# Side-chain choices in a minibinder for a putative bacterial redox protein

The target is a putative redox protein from bacteria, and the sequence shown may be one domain of it. The site is mostly helical and mixes hydrophobic side chains with polar ones, including several lysines and arginines. An 87-residue minibinder meets it with helices 2 and 3.

Target sequence: MKATIDWSGNASFKATSGSGHSVQMDGPPDHGGNNLGPRPMEMLLMGLGGCSSFDVMSILQKSRQDVTDCRAELEAERADAVPSVFTRIHLHFIVTGNNLKENLVKRAVSLSAEKYCSASIMLEKAGVEISHSYEIHEPA

Starting binder: SERARRLAQMLKEARVFFREKFREERDEEGRDKIKEFLELVDVFLDIMDEYSTDRSLNIAIDMLEFLADSMNEEERETFYRLKKEVQ

Modelled complex:
């Protein structure tokens, strides 16, 4: 897996993935940025949300659950220190589908966050407190 | 794969045991737990040919283990005995 990060001036960076896709990162105005893209630490949080949601969807689909949507809402805390590392991250999954079995949704979320999500496992081994919750909705 | 074959055998053995336990169970909550387990076993048996990786086999086992952990001591012990046959 490869990526290229090119400085774009000030606190701005263009990130290009080995798969050929780009994201513009930027800093906040009070730290030399222009708020034109996600912060580098937000990219880590977005990666965690994407990685864990993929696992939740995969597990539920393999269990023949009729899932129609999945949203992950993440909240993170950072150390009051330099460097300001993540200390706690909570993942809240909103799973929408028809006649979902709650026990299977609960297990899929816990298996993703605690066992199968590479990003979650890596962050937890680094000392980040990872927690999770879920709610189940019927489609409109 | 050899692990997929062992999982299929373990699922068939579990189905026999838990179908009998379902017939014997009189408590509604106990019957619902066994039924949910059996329904998931049937799902995994239907799609066994789609289980080609250790990850997918481990997920199937982990999902069934979660359901079995809520069952009585005999049922849990039986599940864990059968799980060892897949290793």
């Amino acid at each position: 897996m490869k990526a290229t990060i090119d400085w774009s001036g000030n606190a701005s960076f263009k990130a290009t993935s080995g798969s050929g896709h780009s994201v513009q990162m930027d800093g906040p105005p009070d730290h030399g940025g222009n708020n034109l893209g996600p912060r580098p630490m937000e990219m880590l949080l977005m990666g965690l949300g994407g990685c864990s949601s993929f696992d939740v969807m995969s597990i539920l689909q393999k269990s023949r659950q009729d899932v129609t949507d999945c949203r992950a809402e993440l909240e993170a805390e950072r150390a009051d220190a330099v460097p300001s590392v993540f200390t706690r991250i909570h993942l809240h999954f909103i799973v929408t589908g028809n006649n979902l079995k709650e026990n299977l949704v609960k297990r899929a979320v816990s298996l993703s966050a605690e066992k199968y999500c590479s990003a979650s496992i890596m962050l937890e081994k680094a000392g980040v407190e990872i927690s999770h919750s879920y709610e189940i909705h019927e489609p409109a | 794969s050899e692990r997929a074959r062992r999982l299929a055998q373990m699922l068939k053995e579990a189905r026999v045991f838990f179908r009998e336990k379902f017939r014997e169970e009189r408590d509604e909550e106990g019957r619902d737990k066994i039924k949910e387990f059996l329904e998931l076993v049937d799902v995994f048996l239907d799609i066994m040919d789609e289980y080609s990786t250790d990850r997918s086999l481990n997920i199937a086992i982990d999902m069934l283990e979660f359901l079995a952990d809520s069952m009585n001591e005999e049922e849990r012990e039986t599940f864990y005995r059968l799980k060892k046959e897949v290793q």

All structures and effects on binding here are computed rather than measured, with each verdict resting on how a structure prediction model rates the interface.

## Across the two binder helices

What does L67F do on helix 3, where the binder's Leu67 rests against target Leu104? Computed binding stays about level, and leucine is kept. Phe67 finds no steady partner, so the larger ring appears to add nothing.

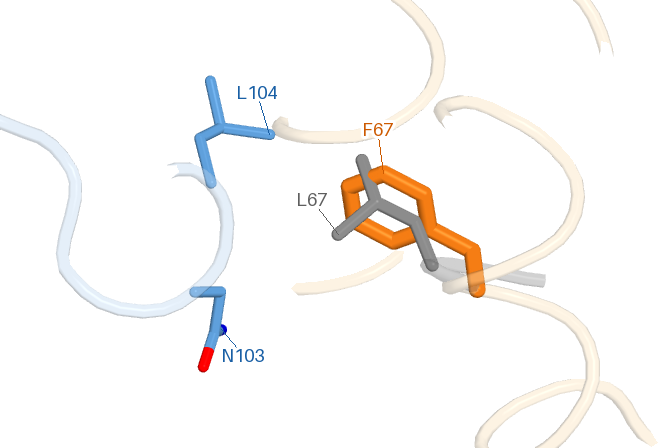
L67F near target Asn103 and Leu104, with the old side chain in gray, the new one in orange and target residues in blue. Each close-up shows one of several predicted models, with close polar atoms joined by dashes; a bond that most other predictions lack is treated as absent in the text.

How does V43E fare, putting a charge where the binder's Val43 touches target Ser63 and Arg64? Computed binding goes down. The model cannot place this variant confidently; a compact nonpolar group may fit here better than glutamate, despite the nearby arginine.

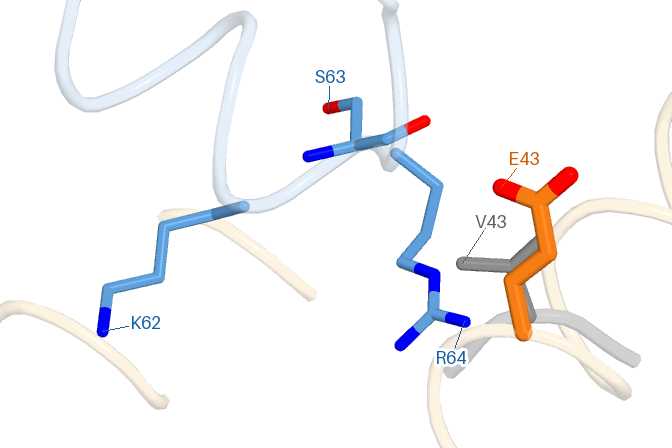
V43E beside target Lys62, Ser63 and Arg64.

What follows from R55Y, given that the binder's Arg55 forms a salt bridge with target Asp55 and leans on target Tyr116? The predicted effect is neutral, so arginine stays. Tyr55 hydrogen-bonds to Asp55 and touches target Ser58 and Tyr116. Elsewhere, contacts gained with target Lys62 may offset those lost with Leu104, Arg107 and Leu111.

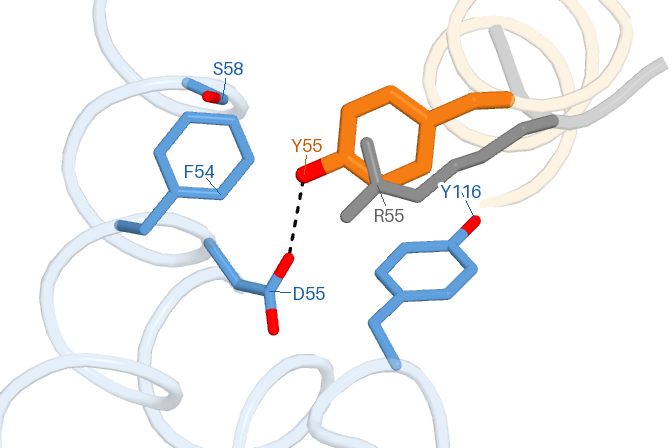
R55Y among target Phe54, Asp55, Ser58 and Tyr116.

Does moving a methyl branch matter in I59L, where the binder's Ile59 lies against the target's Ile59 and Tyr116? The predicted effect is negative. No reliable pose emerges, but since both side chains are hydrophobic and equal in size, shape is the likely cause.

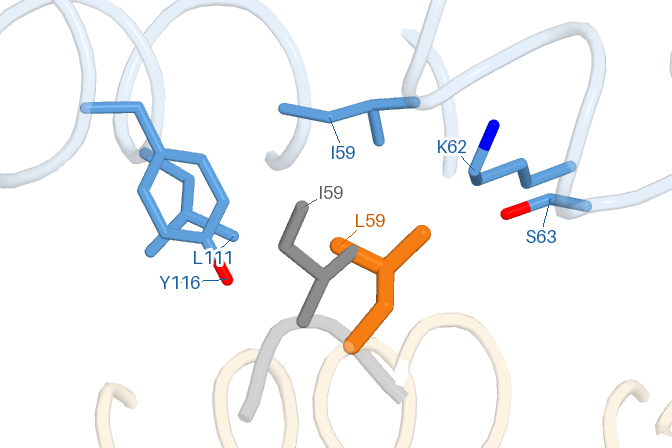
I59L with target Ile59, Leu111 and Tyr116.

What happens when F66Y adds a hydroxyl to the binder's Phe66, which sits on target Asn103 and Arg107? Computed binding drops. The binder's placement becomes uncertain, perhaps because the hydroxyl would have to shed water without finding a partner.

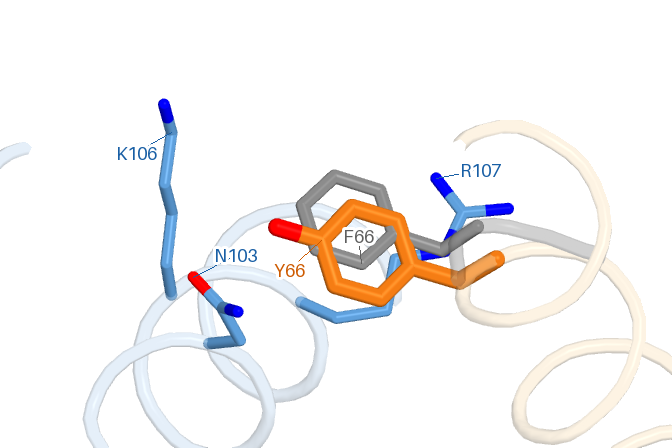
F66Y next to target Asn103, Lys106 and Arg107.

And if F66M replaces that ring on Asn103 and Arg107 with a flexible nonpolar chain? Computed binding is about unchanged, and phenylalanine remains. The binder shifts, bringing Met66 against target Ser110, Leu111 and Glu114. Its Glu36 gains salt bridges to target Lys106 and Arg107 while other helix 2 contacts lapse, apparently an even trade.

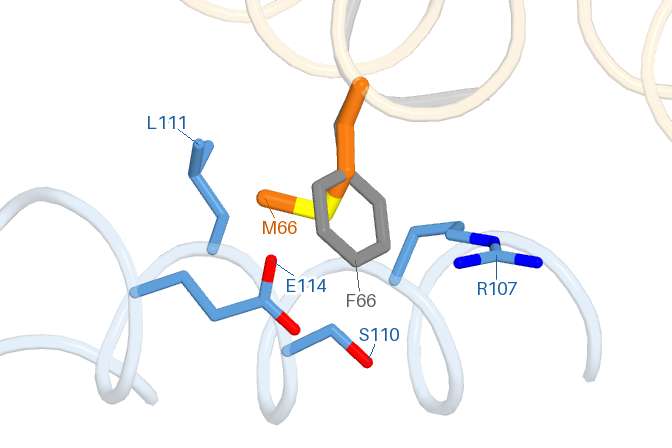
F66M, with the old binder laid onto the new pose, near target Arg107, Ser110, Leu111 and Glu114.

How does L67M affect the spot where the binder's Leu67 meets target Leu104? Computed binding falls. The model settles on no dependable arrangement, and the contacts do not explain why phenylalanine is tolerated here while methionine is not.

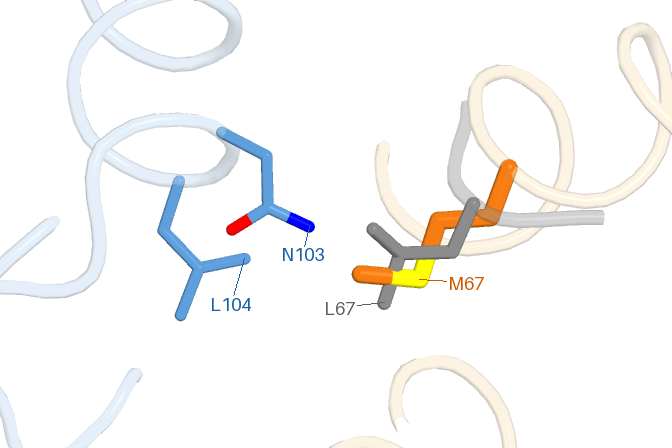
L67M beside target Asn103 and Leu104.

## Along helix 2

What comes of E36N, a mutation of the binder glutamate that hydrogen-bonds to target Asn103? The predicted effect is negative. With no trustworthy pose to inspect, one can only infer that asparagine lacks the necessary reach or charge.

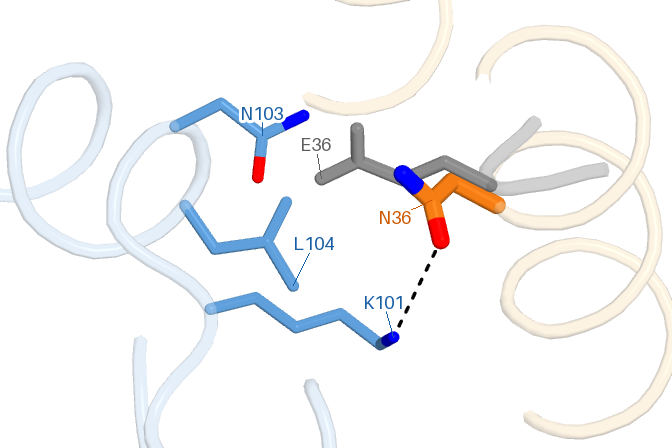
E36N near target Lys101, Asn103 and Leu104.

What about L40A, where the binder's Leu40 presses against target Ser63? Computed binding goes down sharply. The complex is no longer modelled with confidence, probably because alanine leaves empty a space that leucine fills.

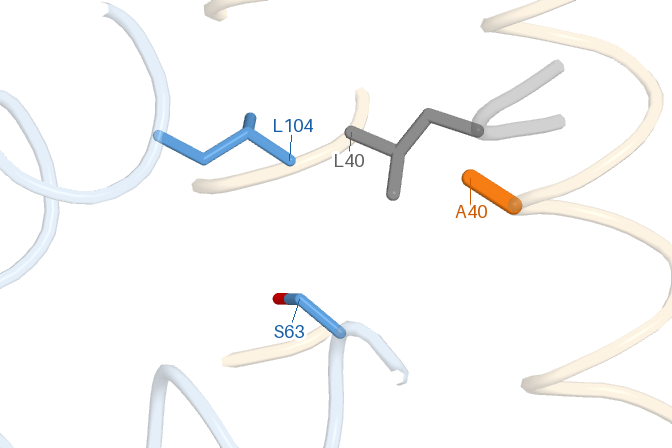
L40A facing target Ser63 and Leu104.

What does a hydroxyl do in F44Y, where the binder's Phe44 only grazes target Lys62 and Ser63? Computed binding goes up sharply, making this the best design so far. Tyr44 hydrogen-bonds to Ser63, which likely turns a marginal contact into an anchor. Binder Asp46 also comes against target Arg64, while binder Glu39 loses its salt bridge to target Lys101.

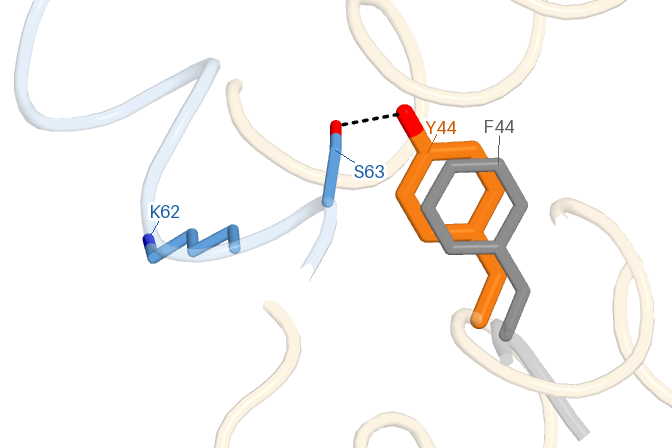
F44Y alongside target Lys62 and Ser63.

## Around target Lys62, Tyr116 and Asn103

With Tyr44 in place, how does S56D fare, given that the binder's Ser56 hardly reaches target Lys62? The predicted effect is positive, and the mutation is carried forward. Asp56 lies against the lysine and forms a salt bridge with it, so extra reach and opposite charge plausibly both contribute.

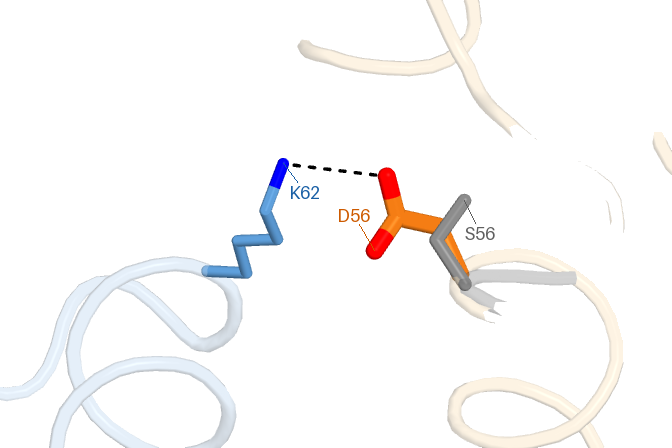
S56D opposite target Lys62.

Does N58K change anything where the binder's Asn58 rests on target Tyr116? Computed binding holds about steady, and asparagine is retained. Lys58 only brushes the ring, but binder Arg55 gains contact with it, which may compensate.

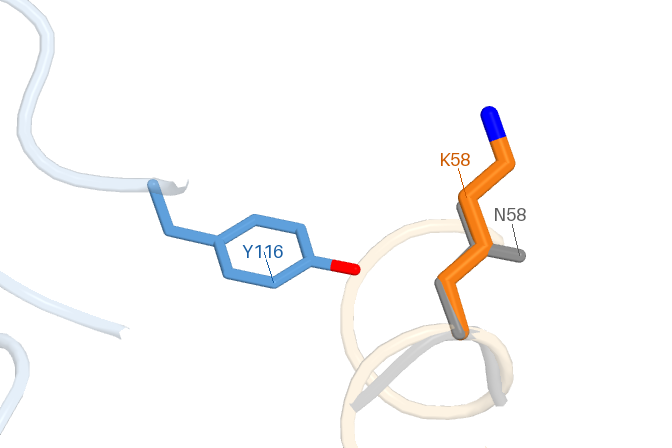
N58K beside target Tyr116.

What is the effect of E36T, when the binder's Glu36 both touches and hydrogen-bonds to target Asn103? Computed binding goes down. Thr36 sits against target Lys101 and Leu104 instead, and binder Phe66 loses touch with target Lys106. The new packing seems a poor substitute for the hydrogen bond.

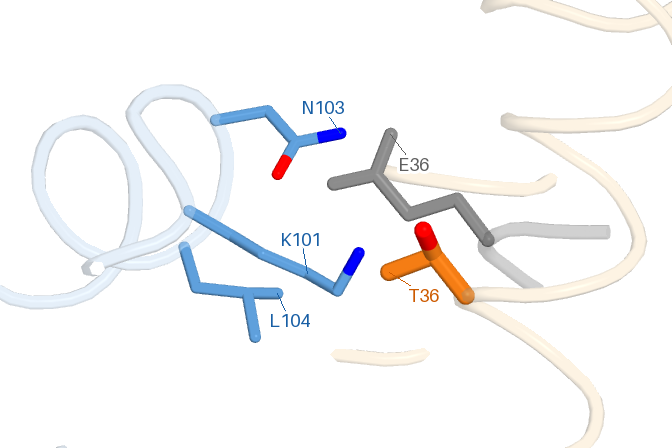
E36T among target Lys101, Asn103 and Leu104.

How does F66Q turn out, placing an amide where the binder's Phe66 now spans target Asn103, Lys106 and Arg107? The predicted effect is strongly negative. Gln66 keeps only Arg107. Despite some new contacts elsewhere, binder Asp62 loses its backbone hydrogen bond with that arginine, and binder Leu67 leaves target Leu104. Together with the tyrosine and methionine variants, this suggests a preference for a wholly nonpolar side chain.

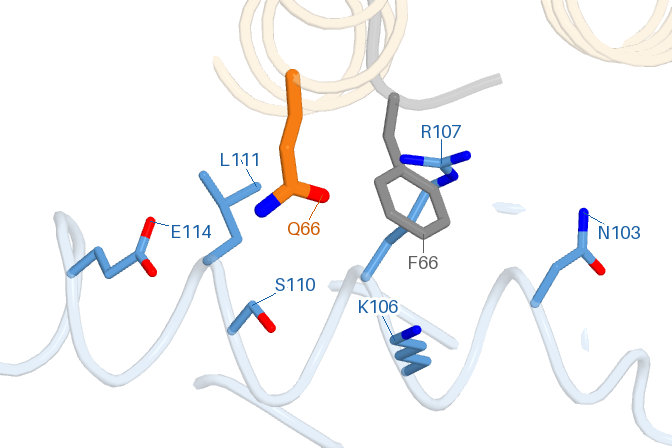
F66Q with target Asn103, Lys106, Arg107 and their neighbors.

What happens with D56W, which puts a large ring in place of the binder aspartate that touches and salt-bridges target Lys62? Computed binding rises, and this variant becomes the best design so far. Trp56 lies against Lys62 with no salt bridge. Binder Tyr44 adds packing against target Ser63, and binder Arg55 now touches target Tyr116 and hydrogen-bonds to its backbone. Covering the lysine's hydrocarbon stem, along with these gains, may outweigh the charge pair.

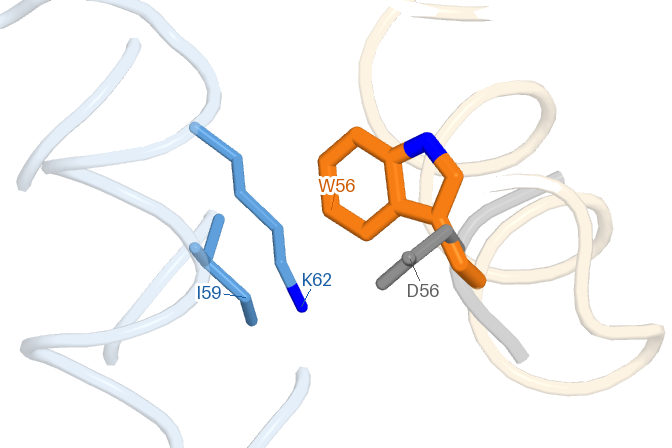
D56W near target Ile59 and Lys62.

How does E36V compare, setting a small hydrophobic residue where the binder's Glu36 hydrogen-bonds to target Asn103? The predicted effect is negative. Val36 touches target Lys101, and binder Glu39 regains its salt bridge to that lysine, but neither appears to make up for the missing bond to Asn103.

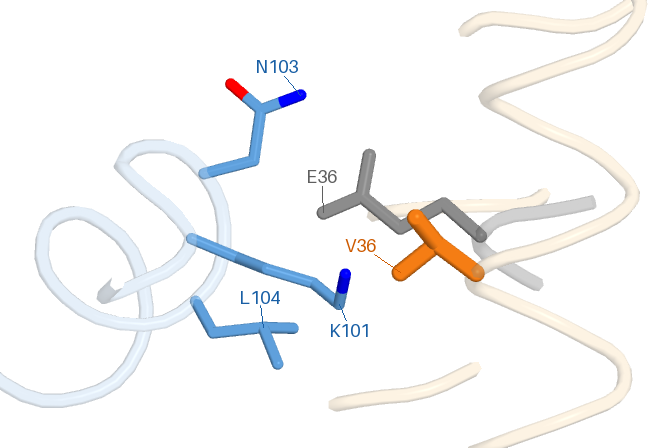
E36V next to target Lys101, Asn103 and Leu104.

What does W56Q do where the binder's Trp56 covers target Lys62? Computed binding declines, so tryptophan stays. Gln56 scarcely meets the lysine, which also loses contact with binder Tyr51. Binder Tyr44 gives up its packing against target Ser63, and binder Arg55 its bond to the backbone of target Tyr116. The broad ring probably helps seat these neighbors.

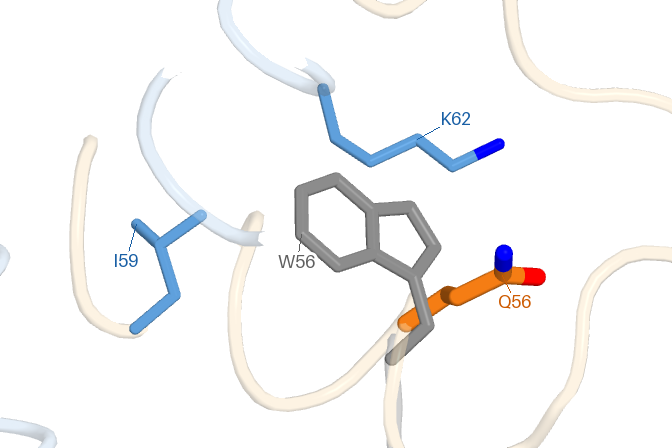
W56Q beside target Ile59 and Lys62.

## The whole interface

The best design overall is F44Y+S56W, with the tryptophan arriving by way of aspartate. Its computed binding is far above that of the start, and its interface is predicted with confidence.

Final binder: SERARRLAQMLKEARVFFREKFREERDEEGRDKIKEFLELVDVYLDIMDEYSTDRWLNIAIDMLEFLADSMNEEERETFYRLKKEVQ

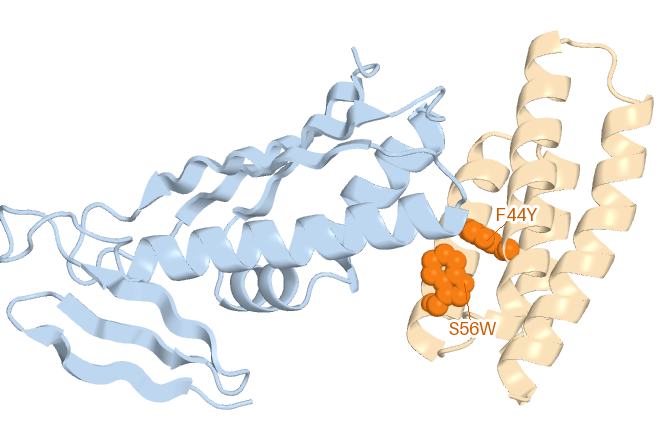
The final complex, with the target in pale blue, the binder in pale orange and the side chains of F44Y+S56W as orange spheres.

The predictions favor a binder that closely covers target Lys62, Ser63 and Arg64. That means tyrosine at binder position 44 to hydrogen-bond with Ser63, and a residue at 56 that makes firm contact with Lys62, tryptophan being preferred to aspartate. The binder's nonpolar Leu40 and Val43 fill in alongside, and its Asp46 pairs with Arg64 in the model.

Near target Asn103, they favor glutamate at binder position 36 and a nonpolar residue at 66, either phenylalanine or, with a shifted pose, methionine. Isoleucine is preferred to leucine at binder position 59. Binder Asp62 and Met63 both contact target Arg107 and Leu111, though no variant tests them. R55Y, N58K and L67F are tolerated without predicted gain.

The changes that the predictions argue against in the binder are shorter, neutral residues at 36, alanine at 40, glutamate at 43, glutamine in place of Trp56, leucine at 59, polar groups at 66 and methionine at 67.